The target is a bacterial SWIM-type domain-containing protein, or possibly one domain of it.

Target sequence: MGQSIEFDVRDPTLVECRVTFVKSGDNLSVFCTCEMGRRQQYCAHRLDILRGDTSGIVSDNVAEAASIGQWAVGTDVYSAMLEIEQCEHRAAEADRRLDEAKLRLGVAMRD

Starting binder sequence: SEERKRRVEEKKEVAREVIREIIFNVYSNGRVSEETLREYAREIAKEVKKNPEDWKEVAEVFDKVYERSYDHRTKKYLKELKEMVEDLLAQ

Predicted complex (target, then binder):
Amino acid sequence: MGQSIEFDVRDPTLVECRVTFVKSGDNLSVFCTCEMGRRQQYCAHRLDILRGDTSGIVSDNVAEAASIGQWAVGTDVYSAMLEIEQCEHRAAEADRRLDEAKLRLGVAMRD
Amino acid sequence: SEERKRRVEEKKEVAREVIREIIFNVYSNGRVSEETLREYAREIAKEVKKNPEDWKEVAEVFDKVYERSYDHRTKKYLKELKEMVEDLLAQ
């Protein structure tokens, strides 16, 4: 059976939840009790810890977060997280450009 | 004072509730309607107008969530909502 580390987390909106990391061989499974975690979606509670941000951890085992960074290396979880970040960056830039184009059209139509 | 802290915390909780709803709706539906954002802004502004000096501390809730968000749509809505509240407070 694998290793497991569990954190109690409180986010900036004061949602409290429990995040569980399970290492089994080369695989990493990550669960959160928040609404998005129950729906099998990612959430900031898990991503914060994967990125090394421990500011939301309220349990007394903050030092165990260092193990999470080590566990994540080379996993499909880590690869997917990086892909989301890249895709979000591209989507944000596209959305900004679309907003600018709409604004320019609006101004042109009223001149 | 403890009364001022409680007053500010109550306003922060209104903002937190609204932000939690935005996050959930972005996750569930991909968007929040313009009318819904205006309703949220009016709700927050109504509470803050009771003591407008409280806005600086209440606004910190928006900033903190904005910095920690990984979703560009959520970031956009938080920025828009904050601006709408500020506009209402300036009237």

Nothing here is measured in a laboratory: every structure and outcome is a computed prediction.

## Mutant 1: positions 27 and 72

With glutamate in place of Tyr27 and tyrosine in place of His72, the binder is predicted to hold the target about as tightly as the starting design. Residue 27, in helix 1, trades the target's Met36 for Tyr42. In helix 4, the new tyrosine loses histidine's side-chain hydrogen bond to the target's Glu88 but keeps the backbone bond and the packing against Ala91, Ala92 and Asp95, suggesting that either ring fits. The starting sequence remains the working design.

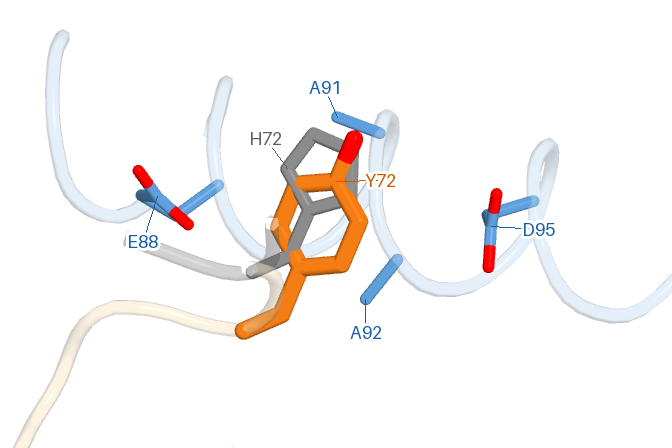
Tyrosine in place of His72 near the target's Glu88, Ala91, Ala92 and Asp95, with the old side chain gray, the new one orange and target residues blue. Here and below, any dashes link polar atoms that lie close in one sampled model; the text goes by what most predictions agree on, which may be fewer bonds.

## Mutant 2: positions 13 and 70

With glutamine in place of Glu13 and phenylalanine in place of Tyr70, the mutant is expected to be an equivalent binder. Residue 13, in helix 1, gives up only a glancing contact with the target's Leu14. Loop residue 70, now without its hydroxyl, extends its packing from the target's Arg51 to Leu47, Glu85 and Glu88. Losses elsewhere, including the salt bridge from binder Arg68 to target Asp53, may offset this. Neither mutation is kept.

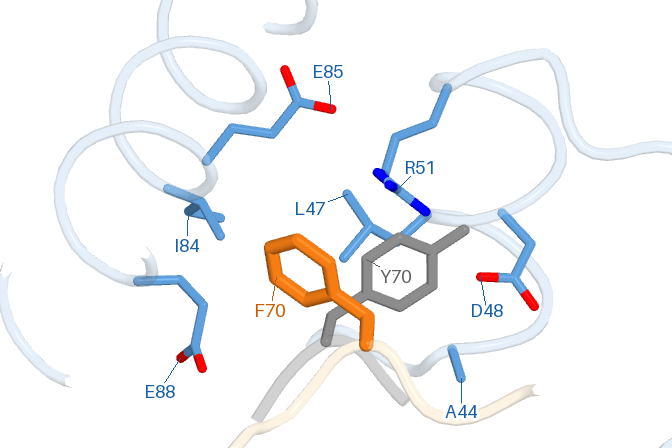
Phenylalanine in place of Tyr70, with the target's Leu47, Arg51, Glu85 and Glu88.

## Mutant 3: position 27

Given glutamate in place of Tyr27 alone, predicted binding stays about level. Residue 27 again moves from the target's Met36 to Tyr42, while the binder's Phe24 picks up Met36. With that methionine still covered, the tyrosine ring seems dispensable here. The working design is unchanged.

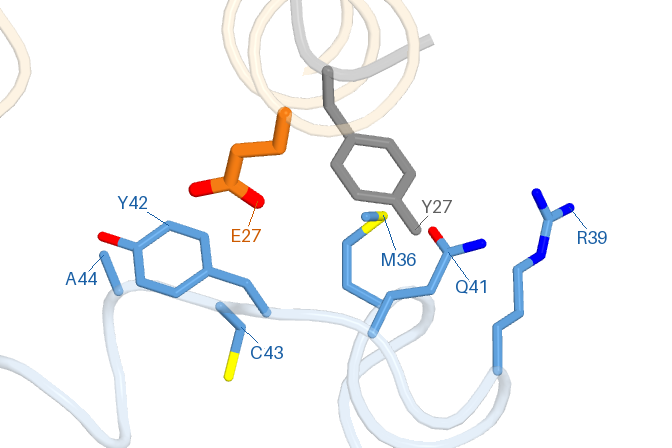
Glutamate in place of Tyr27, with the target's Met36 and Tyr42.

## Mutant 4: position 24

If leucine is put in place of Phe24, predicted binding goes up. The ring in helix 1 lay against the target's Glu35 and Arg39; leucine keeps Glu35 and meets Met36, while the binder's Ser28 gains a hydrogen bond to Arg39. A smaller, branched hydrocarbon plausibly fits better beside the nonpolar methionine and leaves the arginine to a polar partner. This mutant becomes the working design.

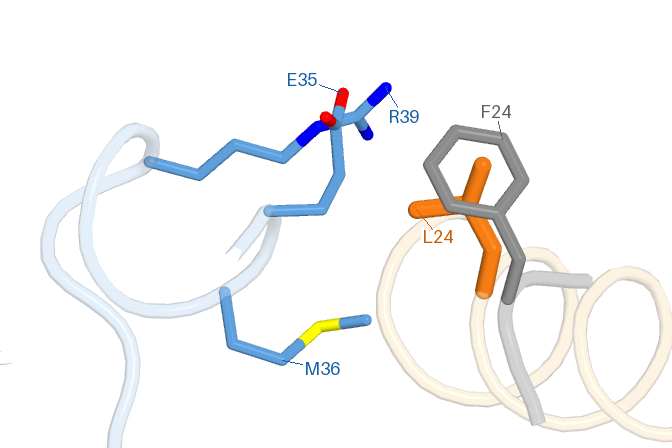
Leucine in place of Phe24, with the target's Glu35, Met36 and Arg39.

## Mutant 5: positions 23 and 24

Against the working design, leucine in place of Ile23 with methionine in place of Leu24 likely ties on predicted binding. Residue 23 stays marginal, brushing the target's Thr13 instead of Met36. Methionine keeps the target's Glu35 but loses Met36, and binder Ser28 lets go of target Arg39. The tie suggests that those two contacts are not essential, though the binder's Tyr70 also changes partners and may compensate. Both mutations are set aside.

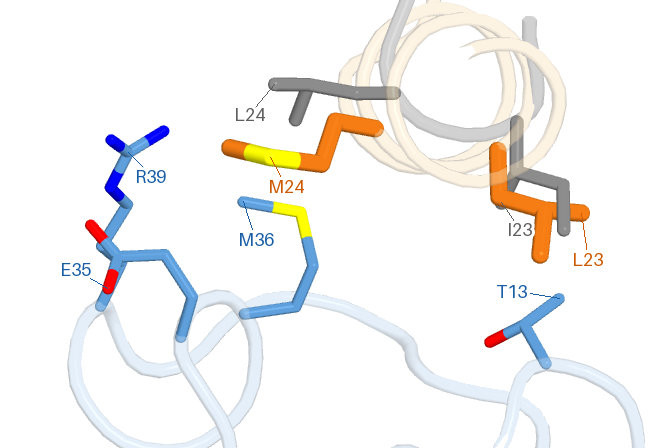
Methionine in place of Leu24 and leucine in place of Ile23, with the target's Thr13, Glu35 and Met36.

## Mutant 6: position 27

With glutamate in place of Tyr27, now alongside Leu24, the binder is predicted to hold the target more loosely. In this working design the tyrosine spans the target's Met36, Gln41 and Tyr42, whereas glutamate reaches only Met36. The binder's Tyr70 also loses the target's Ala44. A previously neutral mutation probably costs more because the ring now has more packing to lose. Tyr27 stays.

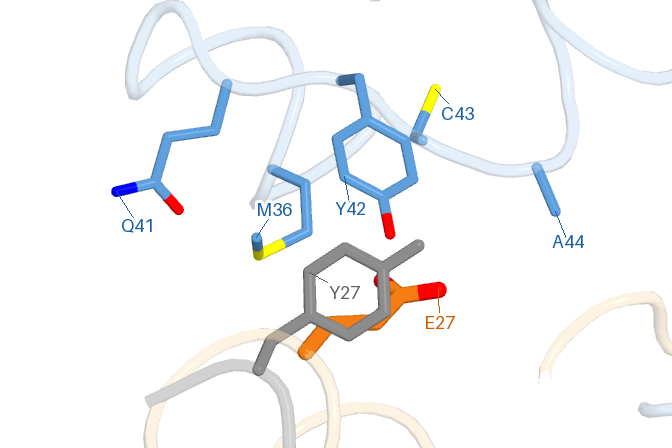
Glutamate in place of Tyr27, with the target's Met36, Gln41 and Tyr42.

## Mutant 7: positions 16 and 27

With threonine in place of Arg16 and asparagine in place of Tyr27, the mutant is expected to be a far inferior binder. Arginine's long side chain reaches from helix 1 across the target's Thr13 and Leu14; threonine meets only Thr13. Asparagine keeps the target's Met36 but loses Gln41 and Tyr42. Shortening both side chains may loosen the helix at two points, although their shares cannot be separated. Neither is kept.

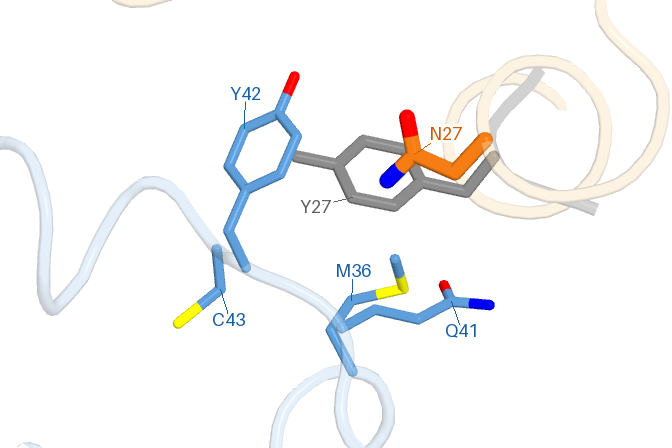
Asparagine in place of Tyr27, with the target's Met36, Gln41 and Tyr42.

## Mutant 8: positions 64 and 74

Given leucine in place of Lys64 and isoleucine in place of Thr74, predicted binding rises. Lysine in helix 3 only grazes the target's Pro12, while leucine rests against it, a natural match for proline's nonpolar ring. Residue 74, in helix 4, has no lasting target contact in either form. Elsewhere, binder Tyr70 trades the target's Ala44 for Glu85 and Glu88, and binder Ser28 and Arg68 lose bonds to target Arg39 and Asp48, respectively. Neither mutation can take sole credit, and both enter the working design.

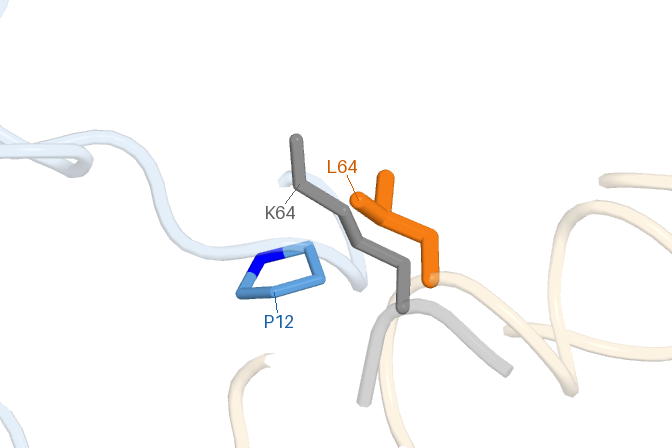
Leucine in place of Lys64, with the target's Pro12.

## Mutant 9: positions 20 and 24

If aspartate is put in place of Arg20 and serine in place of Leu24, predicted binding goes down sharply. Arg20, in helix 1, donates a hydrogen bond to the backbone of the target's Thr13 and lies against Thr13 and Val15; Leu24 covers the target's Glu35 and Met36. The mutant cannot be placed reliably, so its contacts are unknown. Two short polar side chains presumably lack the reach and nonpolar surface required. The working design stands.

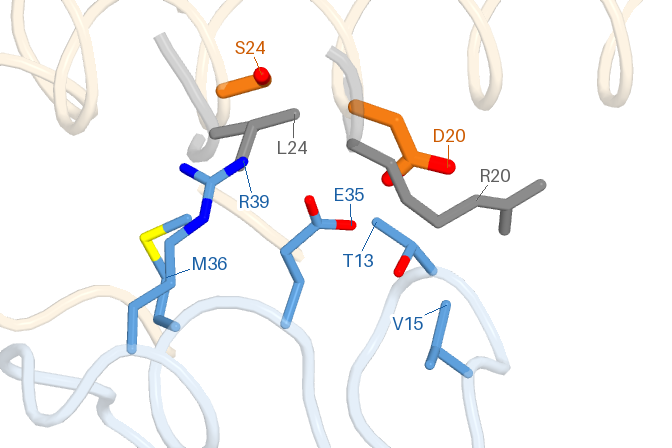
Aspartate in place of Arg20 and serine in place of Leu24, with the target's Thr13, Val15, Glu35 and Met36.

## Mutant 10: positions 22 and 27

Against the working design, valine in place of Ile22 with glutamate in place of Tyr27 is predicted to be roughly a tie. Residue 22, in helix 1, makes no consistent target contact before or after. Tyr27 now lies against only the target's Tyr42, and glutamate does the same, which may be why losing the ring costs little this time. Neither mutation is carried forward.

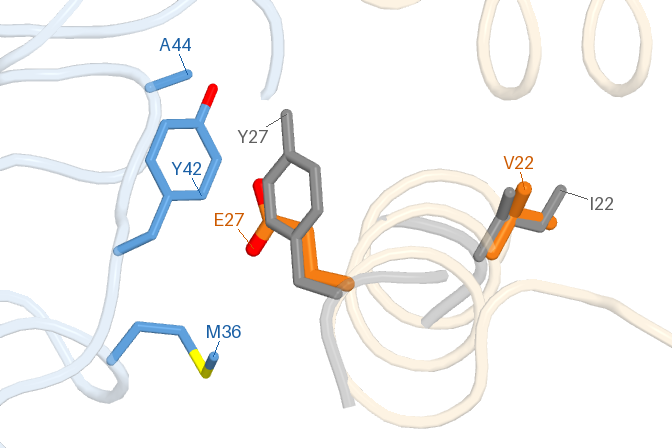
Glutamate in place of Tyr27 and valine in place of Ile22, with the target's Met36, Tyr42 and Ala44.

## Mutant 11: positions 16 and 70

With methionine in place of Arg16 and asparagine in place of Tyr70, the binder is predicted to hold the target far more loosely. No dependable bound arrangement emerges. Arg16 normally covers the target's Thr13 and Leu14, and Tyr70 its Leu47, Arg51, Glu85 and Glu88. Asparagine is probably too small to replace that ring, and methionine lacks arginine's charge and some of its reach. Either could be responsible, and both are discarded.

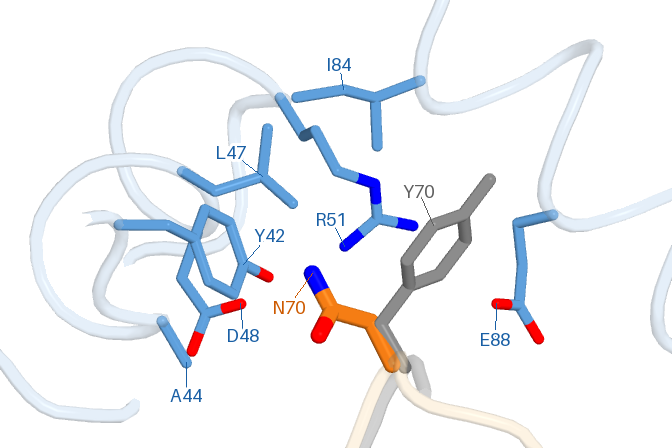
Asparagine in place of Tyr70, laid onto the earlier design's pose, with the target's Leu47, Arg51 and Glu88.

## Mutant 12: positions 64 and 72

With tryptophan in place of Leu64 and arginine in place of His72, the mutant is expected to be a much poorer binder. Again its position on the target is uncertain. Tryptophan may be too bulky beside the target's Pro12. Arginine might seem suited to the target's acidic Glu88 and Asp95, but it removes a ring that lies against Ala91 and Ala92 and hydrogen-bonds to Glu88. The two effects cannot be untangled, and the working design stays.

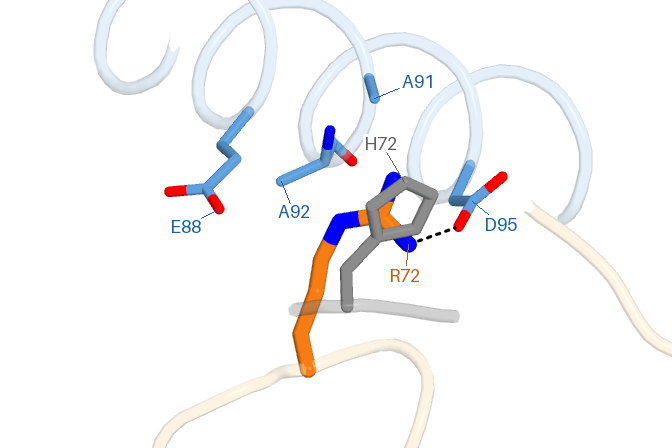
Arginine in place of His72, with the target's Glu88, Ala91, Ala92 and Asp95.

## Mutant 13: positions 27 and 29

Given glutamate in place of Tyr27 and glycine in place of Asn29, predicted binding rises. Glutamate retains the contact with the target's Tyr42 and accepts a hydrogen bond from the backbone of its Ala44. Loop residue 29 has no stable target contact either way. Since glutamate brings no gain in the earlier mutants, glycine's backbone freedom may help position it, though glycine is untested alone and could act independently. Both mutations join the working design.

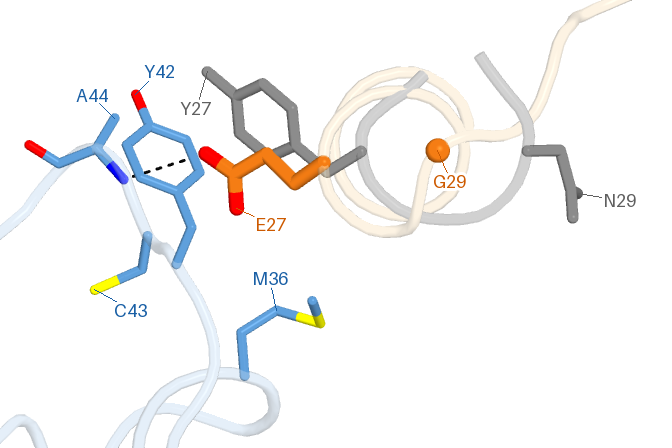
Glutamate in place of Tyr27 and glycine in place of Asn29, with the target's Tyr42 and Ala44.

## Mutant 14: position 68

If histidine is put in place of Arg68, predicted binding goes down. From helix 3, arginine lies against the target's Pro12 and Ser55 and hydrogen-bonds to the serine. Histidine keeps Pro12 and bonds to the target's Asp48, but loses Ser55. A shorter, mostly neutral side chain seems less suited to this acidic neighborhood, which also includes the target's Asp53. Arg68 is retained.

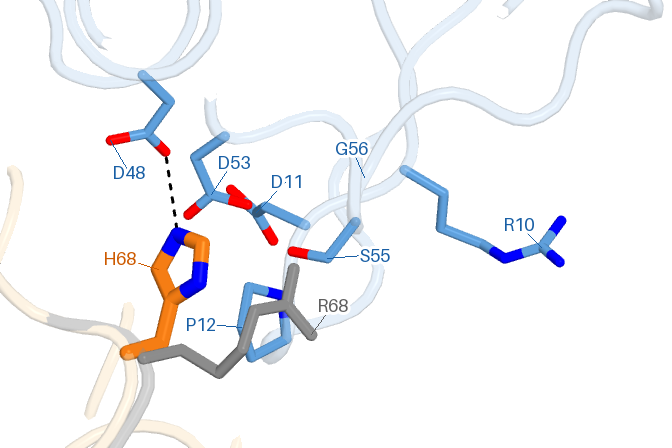
Histidine in place of Arg68, with the target's Pro12, Asp48, Asp53 and Ser55.

## Mutant 15: positions 24 and 64

Against the working design, isoleucine in place of Leu24 with phenylalanine in place of Leu64 likely ties on predicted binding. Isoleucine, branched closer to the backbone, only skims the target's Glu35 and Met36, while phenylalanine preserves the packing on its Pro12. Binder Glu27 and Val65 gain contacts with target Cys43 and Thr13, respectively. Both positions appear to allow some nonpolar variety, though opposing effects could cancel. The leucines stay.

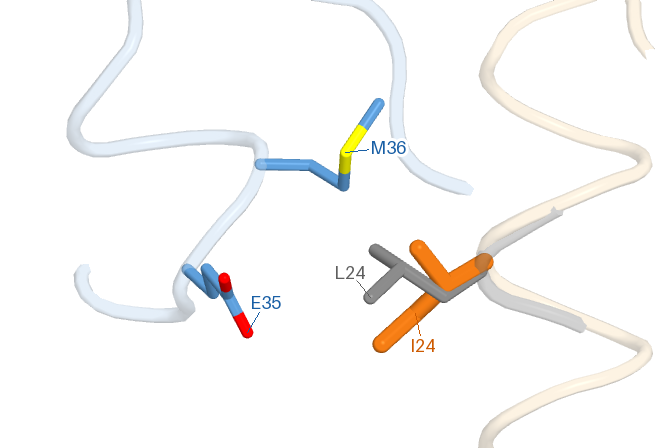
Isoleucine in place of Leu24, with the target's Glu35 and Met36.

## Mutant 16: positions 16 and 76

With asparagine in place of Arg16 and histidine in place of Lys76, the binder is predicted to hold the target much more loosely. Asparagine keeps the target's Thr13 but loses Leu14. In helix 4, histidine forfeits lysine's salt bridges to the target's Asp95 and Asp99, presumably for want of length and charge. A new hydrogen bond from binder His72 to Asp95 apparently cannot repay the combined loss. Neither mutation is kept.

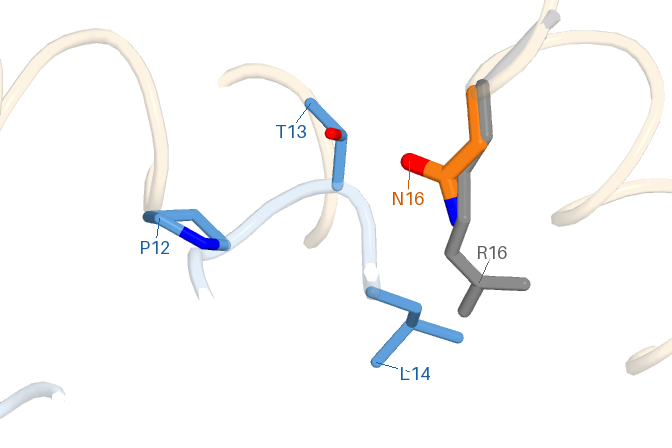
Asparagine in place of Arg16, with the target's Pro12, Thr13 and Leu14.

## What the target asks of a binder

The best design is mutant 13, which carries Leu24, Glu27, Gly29, Leu64 and Ile74 and is predicted to bind far better than the starting design.

Its sequence: SEERKRRVEEKKEVAREVIREIILNVESGGRVSEETLREYAREIAKEVKKNPEDWKEVAEVFDLVYERSYDHRIKKYLKELKEMVEDLLAQ

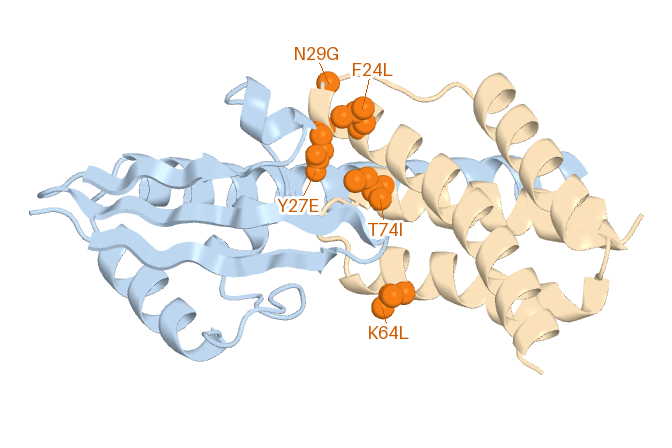
The whole final complex, with the target pale blue, the binder pale orange and the side chains that differ from the start as orange spheres.

Around the target's Pro12 to Val15, the predictions favor nonpolar packing from binder Ile19, Leu64 and Val65, together with long arginines at 16, 20 and 68. Arg20 bonds to the target's Thr13 backbone and Arg68 to its Ser55. Beside the target's Glu35 and Met36, they favor a medium-sized nonpolar residue at 24, with leucine ahead of phenylalanine. Glutamate at 27, reaching the target's Tyr42 and Ala44, comes out ahead only in the company of Gly29.

Along the target's helix from Glu85 to Asp99, the predictions favor rings at binder positions 70 and 72 and a lysine at 76 facing the two aspartates.

They argue against histidine at 68 and, on evidence from double mutants only, against replacing Arg16, Arg20 or Lys76, small polar residues at 24 or 70, tryptophan at 64 and arginine at 72.